Mutating a minibinder against the sorting nexin-27 PX domain

Target, the PX domain of rat sorting nexin-27: QAVPISVPTYKHVEQNGEKFVVYNVYMAGRQLCSKRYREFAILHQNLKREFANFTFPRLPGKWPFSLSEQQLDARRRGLEEYLEKVCSIRVIGESDIMQEFLSESDENY

Starting binder: MPPEDMNIEQLENRAEYNEEAMWLLGALLDYGERTGKNSEKFMRFTEQYLRDVQAEYRDVLRVLRRKKAAAGL

Here is the predicted structure of the unmutated complex.
């Protein structure tokens, strides 16, 4: 279809003694950035605040602790679906909120 | 898959996909230029990527037009 954004993979990261997962965000087949689940959660919060009249898709996964590889892949698929849906809406895709999210991360992973 | 190996429906879908990609990449470049958020390296990468998508789009449209003409469309 006409949705060029994807989240095809995730990876386990260890930084400053902390272990976490990042999801790799791609545009039309090339990677733009990597994001943690909480960054998607912040994106969702900001979009709902800015576009209060829109009905947003649900953000997957609310488990606070370690997830199995099966659960991580299910979350990856849900995060991908979320981005596909919100980016397809012109006013949301063009928003500074979305473009900040798609921009280069301040943290290197 | 090269455009020559796609049927008309696949080519139309690919053209639309490329149009959306160009729109989003363009928005990202505009945001970065307006705000100064992104590094020069990131901006050059994104500009080159936009050019690559534009080139594929032209190729897809060329093949699509030829195949439609051959089919009497």
């Amino acid at each position: 279809q006409a949705v060029p954004i994807s989240v095809p993979t995730y990876k386990h990261v260890e930084q400053n003694g902390e272990k976490f997962v990042v999801y790799n965000v791609y545009m039309a087949g090339r990677q733009l950035c990597s994001k943690r689940y909480r960054e998607f959660a912040i994106l969702h919060q900001n979009l709902k605040r800015e576009f209060a009249n829109f009905t947003f898709p649900r953000l997957p996964g609310k488990w606070p602790f370690s997830l199995s590889e099966q659960q991580l892949d299910a979350r990856r698929r849900g995060l991908e679906e979320y981005l596909e849906k919100v980016c397809s809406i012109r006013v949301i895709g063009e928003s500074d909120i979305m473009q900040e999210f798609l921009s280069e991360s301040d943290e290197n992973y | 898959m090269p455009p020559e190996d796609m049927n008309i429906e696949q080519l139309e879908n690919r053209a639309e996909y490329n149009e959306e990609a160009m729109w989003l990449l363009g928005a990202l470049l505009d945001y970065g230029e307006r705000t100064g958020k992104n590094s020069e390296k990131f901006m050059r990468f994104t500009e080159q990527y936009l050019r690559d998508v534009q080139a594929e789009y032209r190729d897809v449209l060329r093949v699509l037009r030829r195949k439609k003409a051959a089919a009497g469309l």

Every structure and change in binding described here was computed from modelled interfaces, and none was measured.

1. The first design carried p.Ala27Lys, in binder helix 1, where alanine only grazed target Gln99. The mutation was predicted to stabilize the complex slightly, and this became the current lead. Lysine lay against target Glu94 and Gln99, so its length and positive charge probably suited this acidic patch. Binder Glu16 also picked up target Gln1.

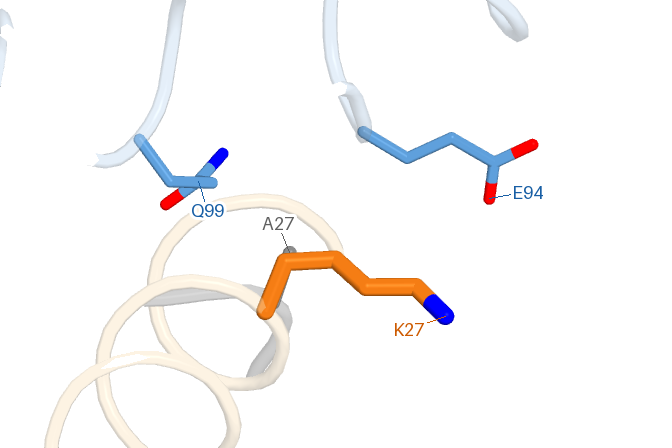
Mutation p.Ala27Lys near target Glu94 and Gln99, with the old side chain gray, the new one orange and target residues blue. Here and below, any dashes link polar atoms that lie close in one sampled model; only those that persist from model to model count as bonds in the text.

2. In p.Glu16Thr + p.Ala21Ile, both in helix 1, the glutamate had hydrogen-bonded to target Gln1 and the alanine had touched target Pro4. Predicted stability was about unchanged, so neither was kept. Threonine found no steady partner, while isoleucine reached target Pro4 and Ala28. Binder Tyr49 lost its contact with Ala28, so gains and losses may have cancelled.

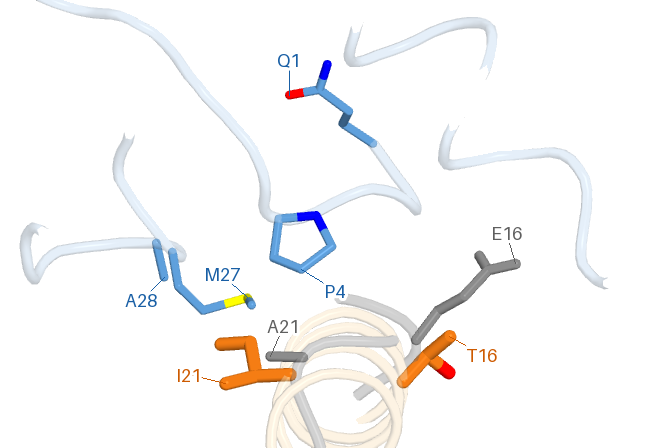
Mutations p.Glu16Thr + p.Ala21Ile with target Gln1, Pro4, Met27 and Ala28.

3. Next, p.Leu28Met replaced a helix 1 leucine that nestled against target Leu32, Leu102 and Ser103 and made a backbone hydrogen bond to Gln99. It was predicted to destabilize the complex and was dropped. Of those partners, methionine retained only Leu32, suggesting that branched leucine filled this largely hydrophobic spot better than a flexible, straight chain.

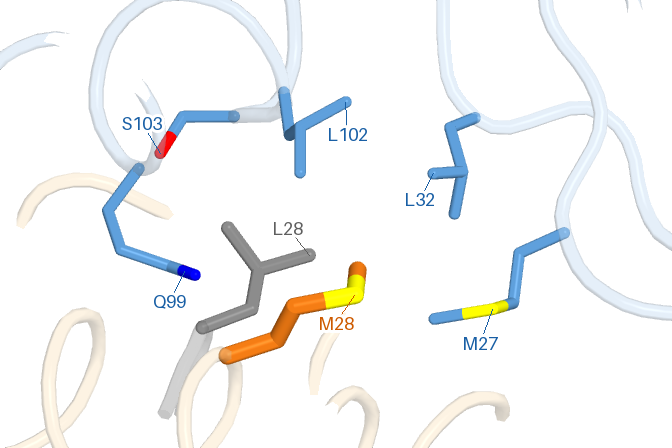
Mutation p.Leu28Met among target Leu32, Gln99, Leu102 and Ser103.

4. In the binder's loop, p.Asn38Lys changed a residue hydrogen-bonded to target Ser103 and the backbone of Glu104. A large predicted destabilization left the current lead in place. Lysine held Ser103 but lost the Glu104 bond, and neighbouring binder Ser39 lost its own backbone bond to Glu104. The short amide probably positioned the loop in a way lysine could not.

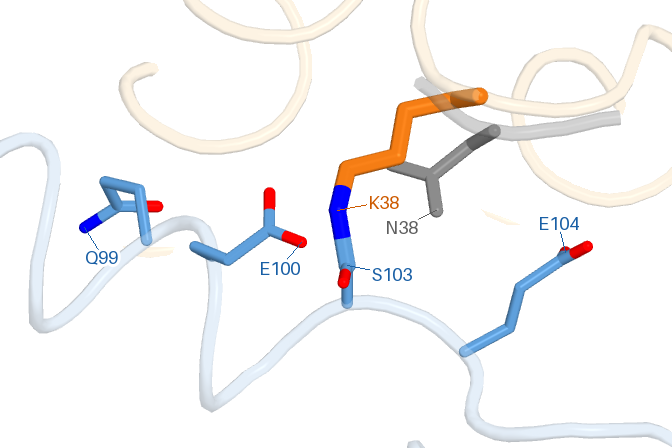
Mutation p.Asn38Lys beside target Ser103 and Glu104.

5. With p.Tyr17Trp, the helix 1 ring lying across target Ala2, Val3, Pro4 and Ala28 was enlarged. The complex was predicted to be slightly destabilized, and tyrosine stayed. Tryptophan kept only Pro4 and Ala28, and binder Ala21 lost touch with Pro4. The bulkier ring may have fitted less neatly along the target's N-terminal stretch.

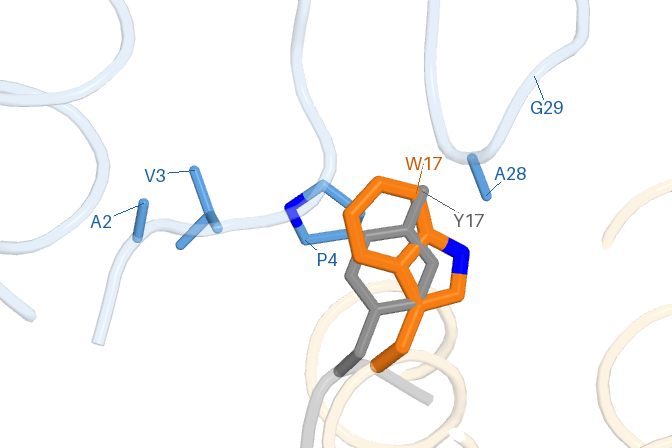
Mutation p.Tyr17Trp with target Ala2, Val3, Pro4 and Ala28.

6. Further along helix 1, p.Tyr31Arg replaced a tyrosine that rested on target Asp96, Gln99 and Glu100 and hydrogen-bonded to the last. It was predicted to destabilize the complex severely and was discarded. The binder could not be placed reliably, so no new contacts could be read. Although arginine complements acidic neighbours, charge apparently could not substitute for the tyrosine's fit.

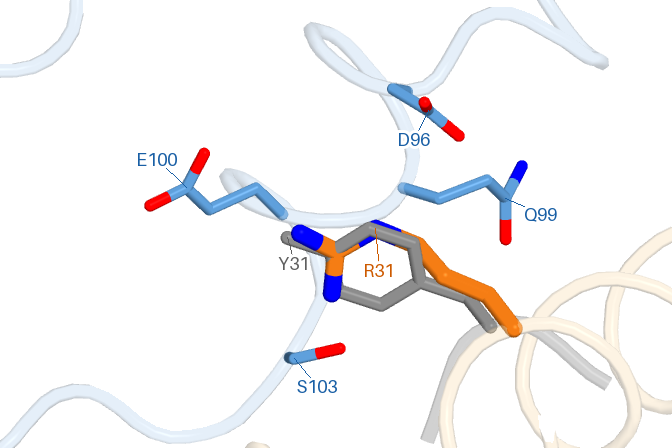
Mutation p.Tyr31Arg near target Asp96, Gln99 and Glu100.

7. The pair p.Leu28Tyr + p.Phe45Gln altered the leucine beside target Leu32, Leu102 and Ser103, and a helix 2 phenylalanine leaning on target Arg30. Predicted stability hardly moved, and the current lead stood. Tyrosine preserved the leucine's contacts, including the backbone bond to target Gln99, while glutamine hydrogen-bonded to Arg30. Retaining those partners may explain the tolerance, though opposing effects could have been hidden.

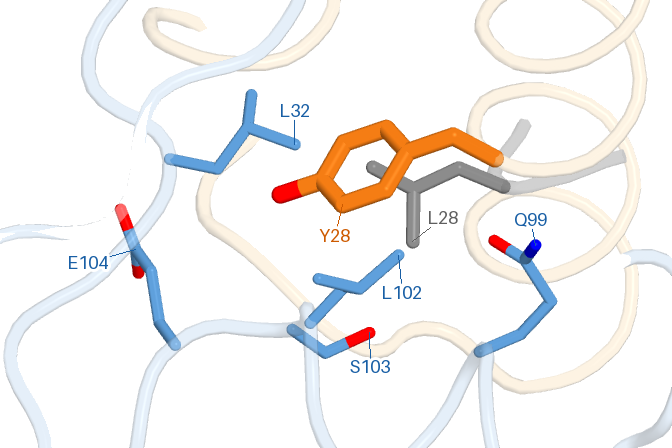
Mutation p.Leu28Tyr among target Leu32, Gln99, Leu102 and Ser103.

8. In helix 2, p.Phe42Ser exchanged a ring that sat against target Ser103 and Glu104. The model predicted a strongly destabilized complex, so phenylalanine was retained. Serine touched only Glu104, and binder Asn38 lost its hydrogen bond to Ser103. The ring likely both covered this target segment and braced the binder's loop against it.

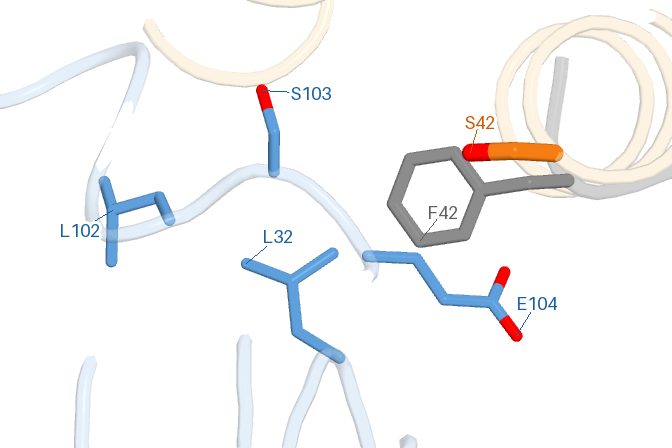
Mutation p.Phe42Ser with target Leu32, Leu102, Ser103 and Glu104.

9. Mutation p.Tyr49Phe took the hydroxyl off a helix 2 tyrosine that contacted target Met27, Ala28 and Arg30 and hydrogen-bonded to their backbone. It was predicted to stabilize the complex and joined Lys27 in the current lead. Phenylalanine touched the same residues without those bonds. Perhaps they had not repaid the cost of stripping water from the hydroxyl, or the site preferred something smaller.

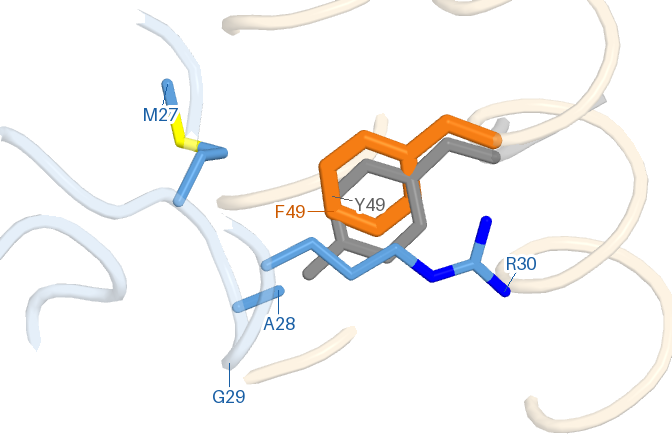
Mutation p.Tyr49Phe beside target Met27, Ala28 and Arg30.

10. Also in helix 2, p.Asp52Glu lengthened a side chain that lay against target Arg30 in a salt bridge. The prediction was essentially neutral, and the design was set aside. Glutamate kept the salt bridge without the close packing, suggesting that either acid could reach the flexible arginine.

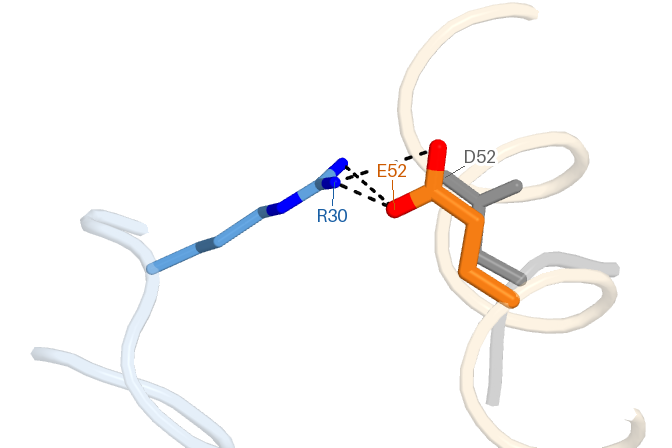
Mutation p.Asp52Glu with target Arg30.

11. Back in helix 1, p.Leu24Val shortened a residue touching target Pro4 and Met27. The complex was predicted to be about as stable as before, so leucine remained. Valine met target Val3 and Met27, and binder Glu20 also traded Pro4 for Val3. The target's N-terminal stretch seemed able to adjust to a smaller hydrophobic residue.

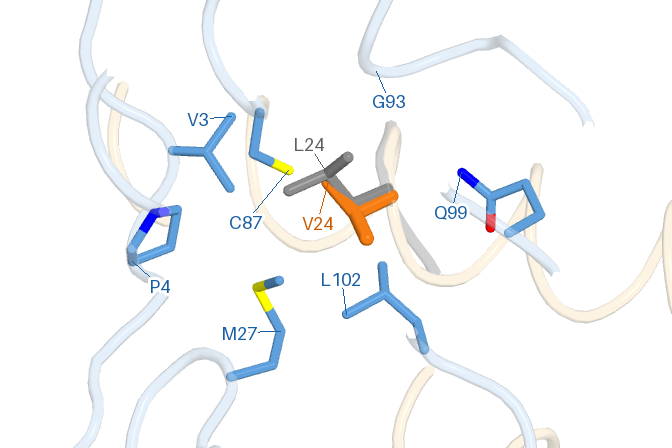
Mutation p.Leu24Val near target Val3, Pro4 and Met27.

12. Mutation p.Asp52Gln put a neutral amide in place of the acid paired with target Arg30. It made no appreciable difference to predicted stability and was not adopted. Glutamine hydrogen-bonded to Arg30, while binder Lys27 gained a salt bridge to target Glu94. A polar partner for Arg30 may have been enough, although the new bridge could have compensated.

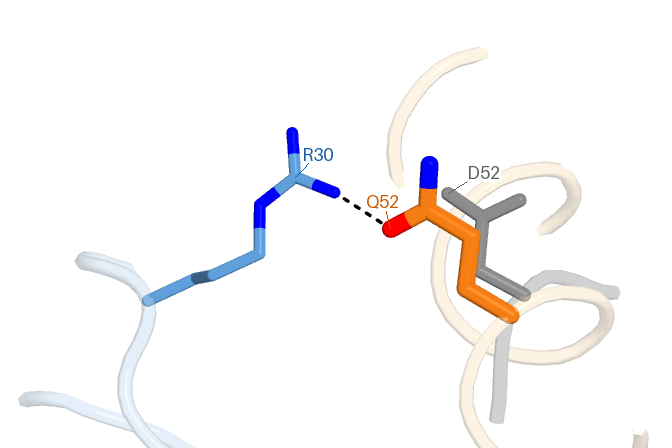
Mutation p.Asp52Gln with target Arg30.

13. With p.Phe49Gln, the ring resting on target Met27, Ala28 and Arg30 gave way to an amide. This was predicted to stabilize the complex, making it the current lead. Glutamine touched Met27 and Arg30 and hydrogen-bonded to the Met27 backbone. Since tyrosine had also bonded there, a slimmer, more flexible side chain seemed a likelier explanation than the bond alone.

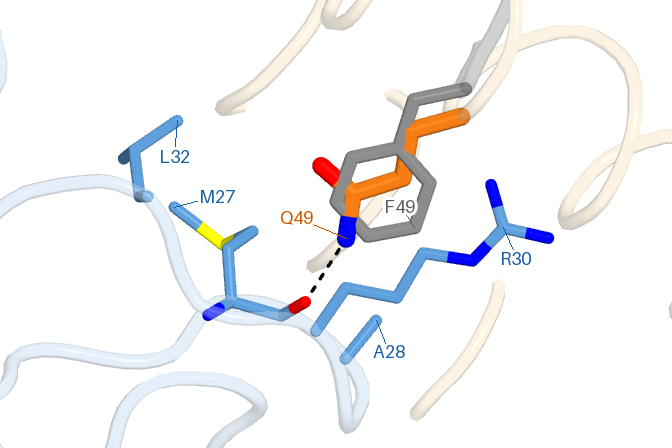
Mutation p.Phe49Gln among target Met27, Ala28, Arg30 and Leu32.

14. The pair p.Trp23Arg + p.Asp52Glu changed a helix 1 tryptophan covering target Arg90, Gly93 and Glu94, and the aspartate bridging to target Arg30. A slight predicted stabilization carried both into the current lead. Binder Arg23 contacted Glu94 and Arg90, despite the latter's like charge, and Glu52 kept the salt bridge. Glutamate alone had been neutral in an earlier background, hinting at a contribution from arginine, but the contacts did not clearly explain the gain.

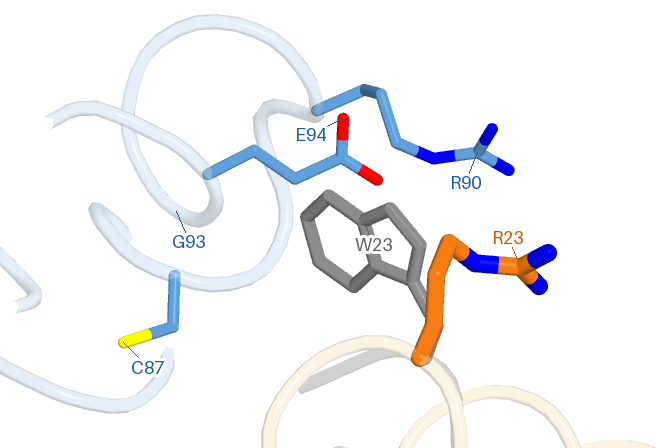
Mutation p.Trp23Arg near target Arg90, Gly93 and Glu94.

15. In the loop, p.Ser39Arg replaced a serine that hydrogen-bonded to target Glu104 through both backbone and side chain. The complex was predicted to be destabilized, so serine stayed. Arginine kept the backbone bond and lay against Glu104 in a salt bridge. An exposed ion pair on a long, mobile side chain may have been worth less than serine's compact hydrogen bond.

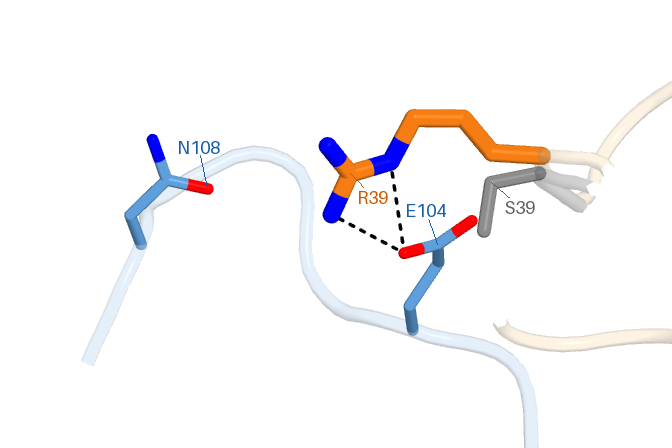
Mutation p.Ser39Arg beside target Glu104 and Asn108.

16. Mutation p.Tyr31Trp enlarged the helix 1 ring lying over target Asp96, Gln99 and Glu100. It was predicted to destabilize the complex and was not kept. Tryptophan touched the same residues, but contacts elsewhere disappeared, including binder Arg23 with target Glu94 and the packing of binder Asn38 against target Ser103. The extra bulk may have nudged the binder out of position.

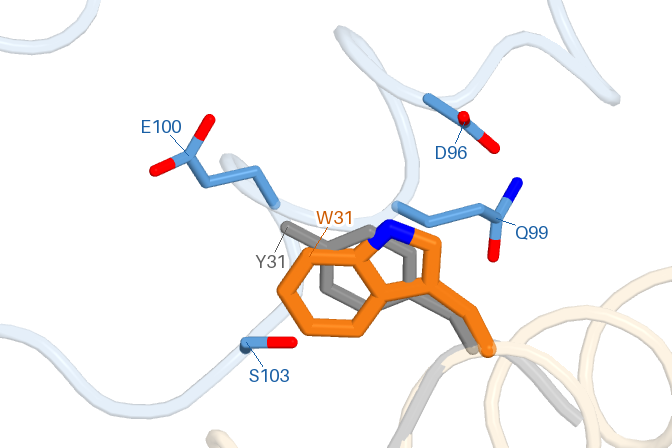
Mutation p.Tyr31Trp with target Asp96, Gln99, Glu100 and Ser103.

The best design overall was design 14, carrying p.Trp23Arg + p.Ala27Lys + p.Tyr49Gln + p.Asp52Glu relative to the start. Its interface was modelled with confidence, and together these mutations were predicted to stabilize the complex greatly.

Final binder: MPPEDMNIEQLENRAEYNEEAMRLLGKLLDYGERTGKNSEKFMRFTEQQLREVQAEYRDVLRVLRRKKAAAGL

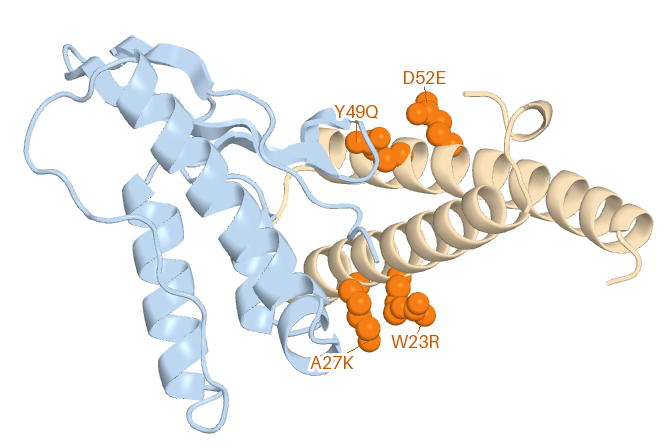
The whole final complex, with the target pale blue, the binder pale orange and side chains that differ from the start as orange spheres.

The predictions favored, above all, a close fit to the target stretch from Asp96 to Glu104. On the binder, that meant tyrosine at 31, phenylalanine at 42, and short hydrogen-bonding residues, asparagine and serine, at 38 and 39. Position 28 was best served by a side chain reaching both target Leu32 and Leu102, as leucine did. Around target Pro4 and Met27, binder Tyr17 and hydrophobic residues at 21, 24 and 25 supplied packing, with some latitude in size at 24.

The predicted gains came from lysine at binder position 27 near target Glu94, glutamine rather than a ring at 49, and arginine at 23 together with glutamate at 52. Position 52 accepted either acid or glutamine opposite target Arg30. The predictions argued against long basic residues at 38 and 39, arginine at 31, tryptophan at 31 or, more mildly, 17, methionine at 28 and serine at 42. Even beside the target's acidic residues, they favored preserving shape and hydrogen bonds over simply adding positive charge.